# A nanobody against a Pseudoxanthomonas cytochrome c domain protein

The starting design was a 113-residue nanobody (VHH) with this sequence: QVQLVESGGGLVQPGRSLRLSCAASGYAFSMYPFAWYRQAPGKQRELVASIFPGDTTKYADSVKGRFTISRDNGKNTVYLQMNSLKPEDTAVYYCNVGFRDYWGQGTQVTVSS

Its target was a cytochrome c domain-containing protein from Pseudoxanthomonas winnipegensis: MVSDRAGVRASAMAPPPSGGGVGAQTPSSSSRSARHRMPGVLAFLLLASPAVGASGQAADTVPFTAQQSAQGARVYAQHCAACHGQQLEGFSGPVLAGPAFYGRDMGVPLHATFQYMARDMPVGRPGSLRREDYAALMALILEKNGYPAGDVTLDYDTALHADAPLYFHRP

All structures and effects on binding came from computational prediction, and none was measured. Numbering is sequential along each chain and follows no antibody scheme.

All three binding loops met the target. In CDR1, Ser30 hydrogen-bonded to target Tyr116, Met31 and Tyr32 lay against target Pro94, Pro33 met target Tyr102 and Val108, and Ala35 touched target Met106. In CDR2, Phe52 covered the target from Met106 to Pro109, and Pro53 rested on target Tyr116. In CDR3, Phe99 sat on a largely nonpolar patch, while Arg100 touched target Gly103 and lay near the similarly charged target Arg170.

Each candidate was made from the parent sequence, meaning the best design at that point, and compared with it.

## CDR1 and CDR2 at the rim of the interface

The first candidate carried Phe34Asp, at a CDR1 residue that only grazed target Met106. Per the model, this replacement probably impaired recognition of the target severely. The candidate could not be placed with confidence. This position usually faces into the nanobody core, so a charge there may have disturbed the support for the loop.

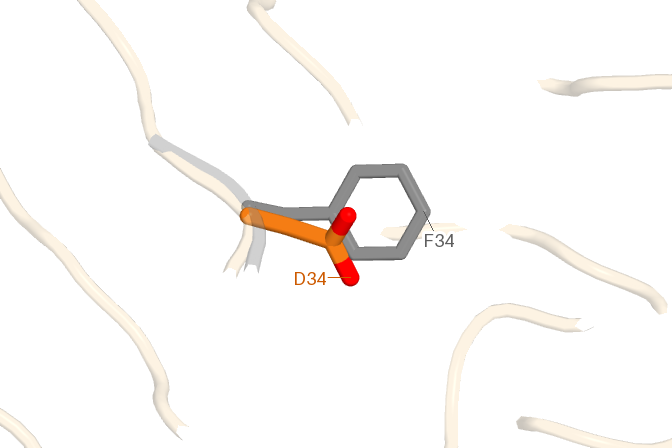
Phe34Asp, with the old side chain gray and the new one orange; target residues, blue in the close-ups, are too distant to appear here. Each close-up shows one of several predicted models, with close polar atoms joined by dashes; the text goes by what most predictions agree on, which may be fewer bonds.

Tyr27Trp enlarged a CDR1 ring that had brushed target Ser92. Predicted binding moved neither up nor down to any clear degree, and the parent sequence was kept. The binder shifted, and the tryptophan found no stable partner, which suggests that the extra ring area had little to offer.

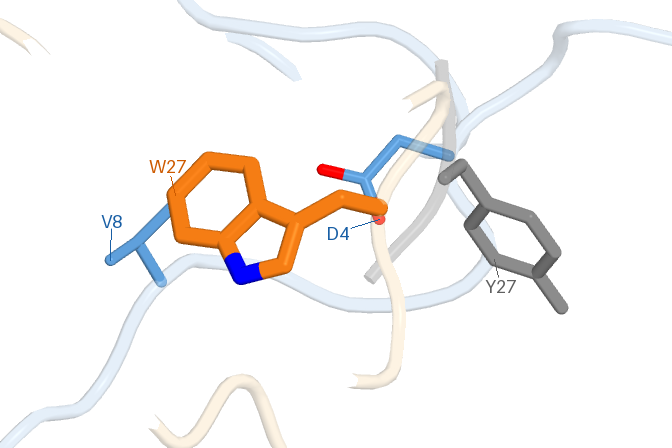
Tyr27Trp, with target Asp4 and Val8.

Lys58Tyr replaced a CDR2 lysine in marginal contact with target Gly107. The binder bearing it was predicted to fall far short of the parent sequence, and no reliable pose emerged. So faint an original contact does not explain a loss that large.

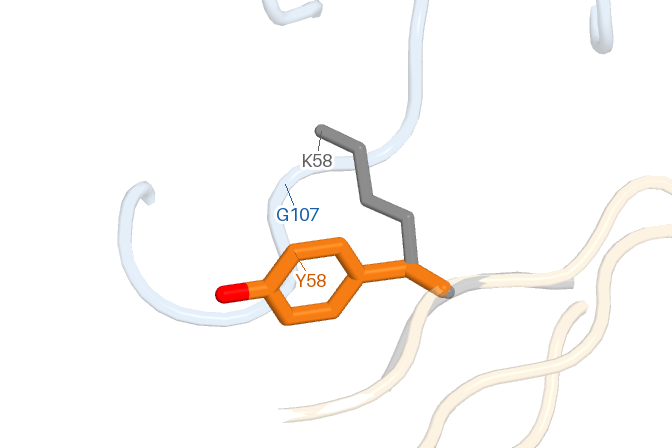
Lys58Tyr overlaid on the earlier pose, with target Gly107.

Gly54Asn added a side chain in CDR2, where glycine had scarcely reached target Tyr116. This variant was computed to be a stronger binder than the parent sequence and took its place. Asn54 lay against target Ala112 and hydrogen-bonded to target Gln115, so its amide appeared to suit the polar edge of that helix.

The pose also adjusted. Binder Phe52 reached target Ala112, binder Arg45 and Tyr102 met target Pro16 and Met13 respectively, and binder Arg100 moved away from target Arg170. Any of these may have contributed.

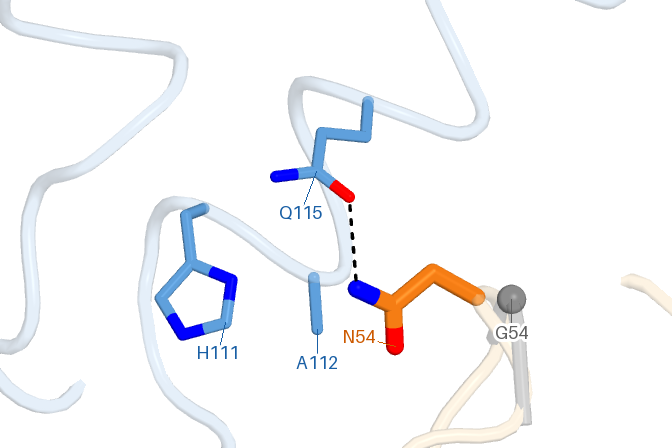
Gly54Asn, with target His111, Ala112 and Gln115.

## The target stretch from Ser92 to Val108

Pro33Lys changed a CDR1 proline nestled among target Tyr102, Met106 and Val108. The expected hold on the target became far looser, and no dependable bound arrangement was found. A long, charged side chain was probably hard to accommodate among these mostly nonpolar neighbours.

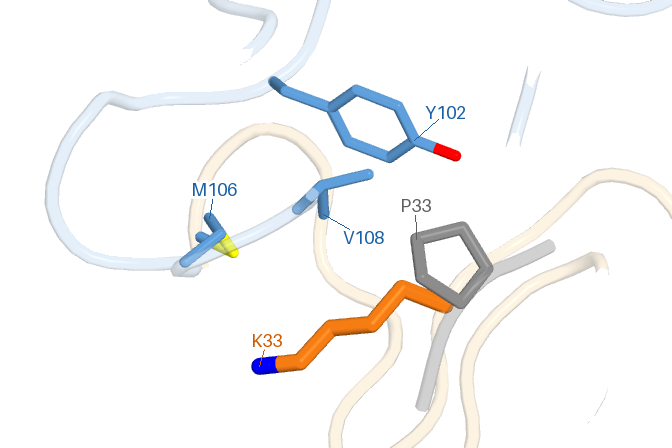
Pro33Lys, with target Tyr102, Met106 and Val108.

Tyr27Phe removed the hydroxyl from a CDR1 tyrosine that by now rested against target Ser92. According to the model, this probably impaired recognition. Phe27 made no lasting contact, and as the binder moved, its Trp103 left target Pro16. The hydroxyl may have helped seat the ring by the serine. Tryptophan, another aromatic with a polar group, had been tolerated, though in a parent sequence where this contact was marginal.

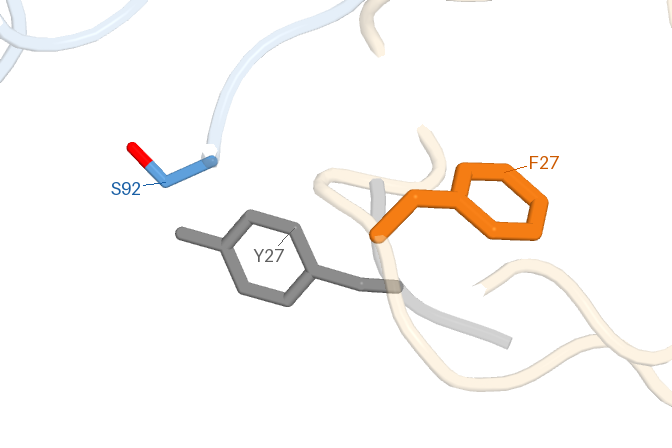
Tyr27Phe, with target Ser92.

Phe99Asp put a small acid in CDR3, in place of a ring then lying on target Val95 and Phe101. The direction of predicted binding was upward, and this candidate, which retained Asn54, became the parent sequence. Asp99 settled against target Ala100, and the shifted binder gave up outlying contacts with target Met13, Pro15 and Pro16. No salt bridge appeared, and the contacts do not readily explain the gain. One possibility is that the smaller residue let CDR3 sit more comfortably along the target loop.

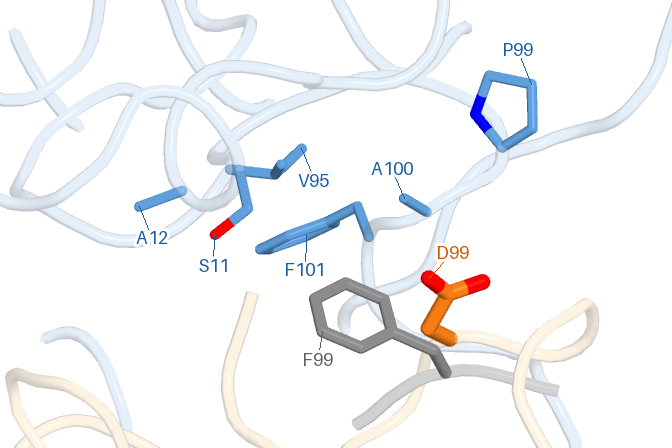
Phe99Asp, with target Ser11, Ala12, Val95, Pro99, Ala100 and Phe101.

## The target surface from Tyr102 to Tyr116

Pro53Lys altered the CDR2 proline that leaned on target Tyr116. In the prediction, the binder bearing it underperformed the parent sequence by a wide margin. Its position on the target was left uncertain. Lysine probably crowded the target helix, and the loop may also have missed the stiffness of proline.

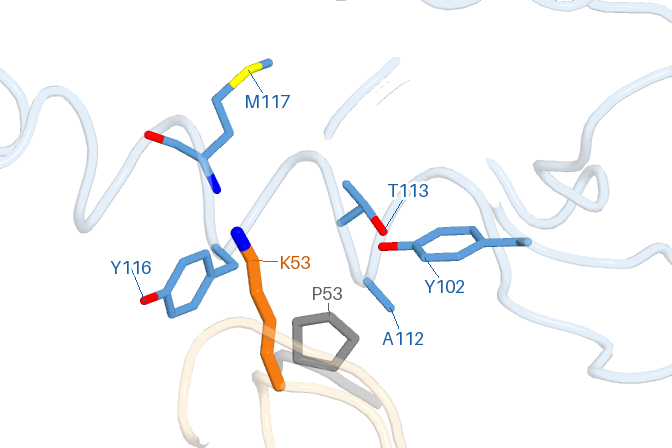
Pro53Lys overlaid on the earlier pose, with target Tyr102, Ala112, Thr113, Tyr116 and Met117.

Pro33Ala trimmed the CDR1 residue that touched target Tyr102, Met106 and Val108. The variant was modelled as a weaker binder than the parent sequence. Ala33 kept only target Tyr102, to which it added a backbone hydrogen bond. In the altered pose, binder Tyr27 left target Ser92, and a backbone hydrogen bond between binder Gly98 and target Gly103 was lost. Together with the lysine result, this suggested that the site favored the compact, nonpolar ring of proline.

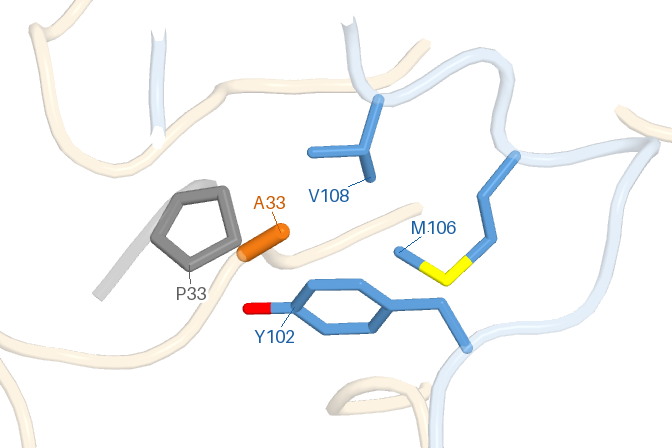
Pro33Ala, with target Tyr102, Met106 and Val108.

Phe52Ala removed the CDR2 ring that spanned target Gly107, Val108, Pro109 and Ala112. The computed effect was a much looser hold. Ala52 only skimmed target Val108 and Ala112. Although binder Lys58 moved onto target Gly107, binder Pro33 lost target Val108, and binder Gly98 and Arg100 both lost target Gly103. The broad ring apparently both covered this nonpolar surface and kept the other loops in position.

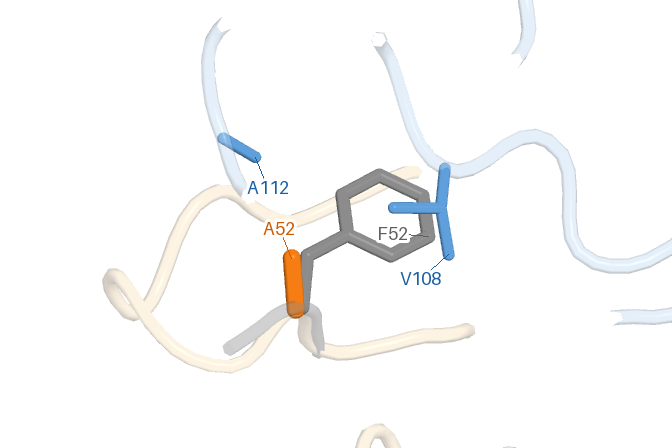
Phe52Ala, with target Val108 and Ala112.

## CDR1 around target Pro94

Tyr32Leu exchanged an aromatic ring lying on target Pro94 for a branched aliphatic group. The model indicated that recognition was probably greatly impaired. Leu32 still touched the proline, but the binder shifted and CDR3 lost its contacts with target Ala100 and Gly103. Flat aromatic rings pair well with proline, and this one may have set the angle at which the binder sat.

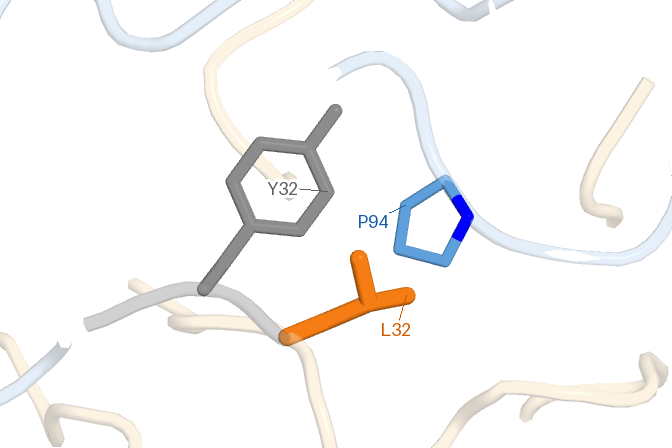
Tyr32Leu, with target Pro94.

Met31Tyr placed a ring where methionine had reached target Pro94, Tyr116 and Met121. Predicted binding went steeply downward. Of those partners, Tyr31 retained only Tyr116. The pose changed, breaking the bond from binder Gly98 to target Gly103 and separating binder Asp99 from target Ala100. The rigid ring probably could not follow the path of the flexible methionine.

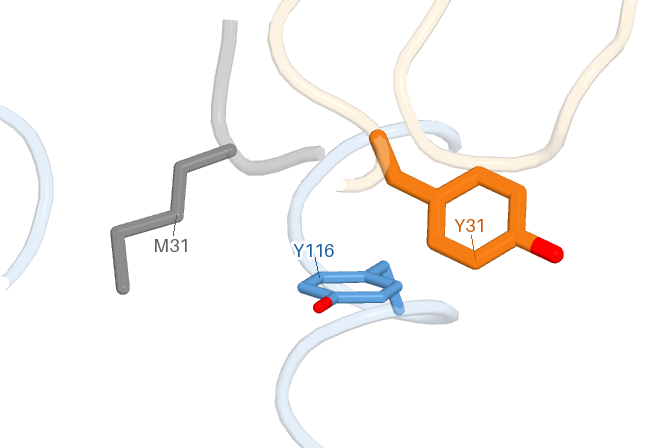
Met31Tyr, with target Tyr116.

Met31Ile offered the same three target residues a shorter, branched side chain. The binder bearing it was predicted to perform far below the parent sequence. Ile31 kept target Pro94 and Tyr116 but missed Met121, and binder Asp99 again left target Ala100 as the pose moved. Taken with the tyrosine result, this implied that the site required a slender, flexible shape as well as hydrophobicity.

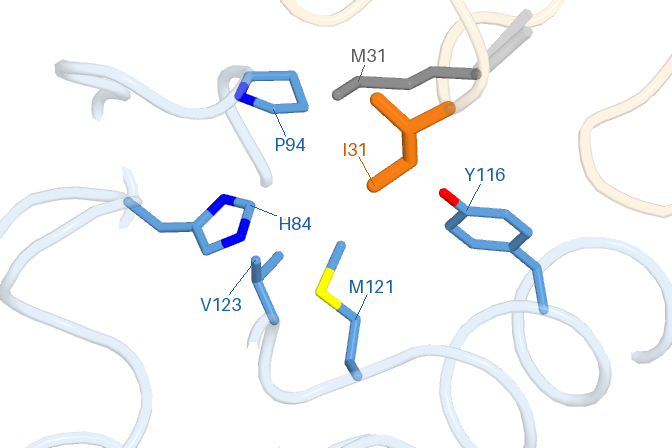
Met31Ile, with target His84, Pro94, Tyr116, Met121 and Val123.

Ala28Leu lengthened a CDR1 side chain that had only lightly touched target Ser92 and Pro94. This variant was predicted to bind more strongly than the parent sequence and was carried forward. Leu28 lay against target Pro94, Met121 and Val123, probably burying nonpolar surface beyond the reach of alanine. In the adjusted pose, binder Met31 traded target Met121 for His84, binder Ser30 pressed against target Tyr116, and binder Pro53 gained target Ala112.

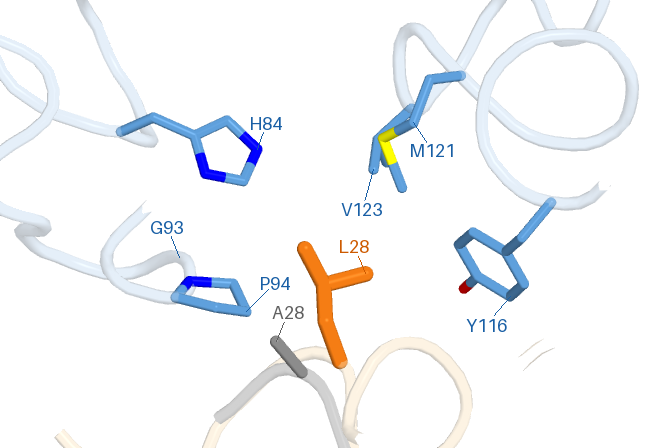
Ala28Leu, with target His84, Gly93, Pro94, Tyr116, Met121 and Val123.

Tyr27Lys substituted a flexible, charged chain for the ring resting on target Ser92. The modelled hold on the target loosened sharply. Lys27 had no consistent partner, and the accompanying shift cost binder Leu28 its contact with target Val123 and binder Ser30 its close packing with target Tyr116. Across the replacements at this position, an aromatic with a polar group seemed best at supporting CDR1. Loss of the serine contact alone could not explain the differences, since none of the replacements held it.

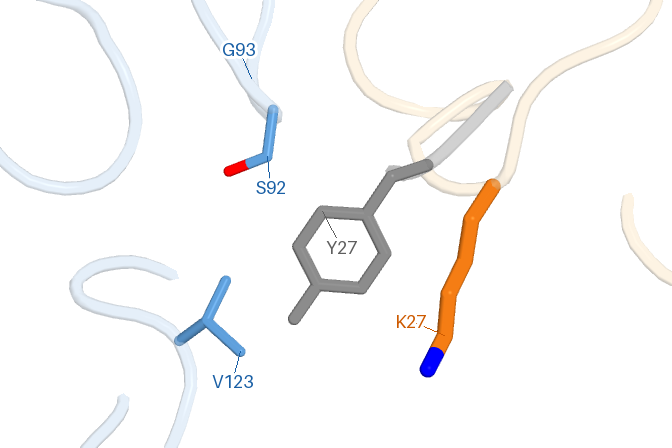
Tyr27Lys, with target Ser92, Gly93 and Val123.

## The whole interface

The best design combined Ala28Leu, Gly54Asn and Phe99Asp: QVQLVESGGGLVQPGRSLRLSCAASGYLFSMYPFAWYRQAPGKQRELVASIFPNDTTKYADSVKGRFTISRDNGKNTVYLQMNSLKPEDTAVYYCNVGDRDYWGQGTQVTVSS

It was predicted to bind far better than the starting design, and its interface was modelled with confidence. Supporting contacts included hydrogen bonds from binder Tyr37 to target Asp105 and from binder Ser50 to the backbone of target Met106. Binder Arg100 was again near target Arg170, so separating those charges was not a lasting part of the gain.

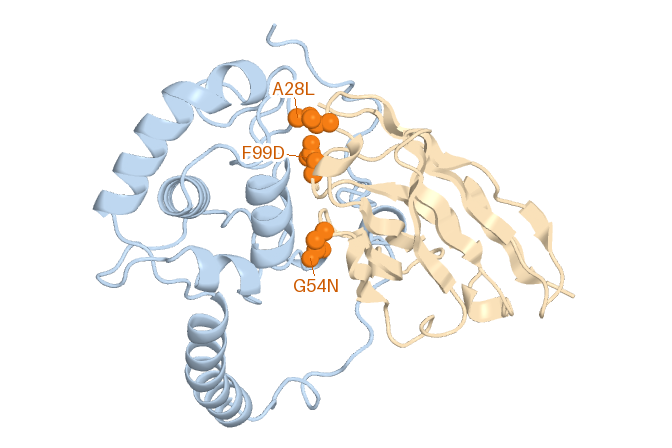
The final complex, with the target pale blue, the binder pale orange and the side chains that differ from the start shown as orange spheres.

Overall, the predictions favored closely fitted nonpolar side chains on two target surfaces. Around target Pro94, they preferred leucine at binder position 28, flexible methionine at 31 and aromatic tyrosine at 32, flanked by Tyr27. From target Tyr102 to Tyr116, they preferred compact prolines at binder positions 33 and 53 and a broad phenylalanine at 52. At the edges, they favored binder Asn54, which bonded to target Gln115, and aspartate over phenylalanine at binder position 99, with the CDR3 backbone bonded to target Gly103.

The predictions argued against lysine at binder positions 27, 33 or 53, aspartate at 34 and tyrosine at 58. They also disfavored shrinking residues 33 or 52, removing the hydroxyl at 27 or the ring at 32, and placing a branched or aromatic residue at 31.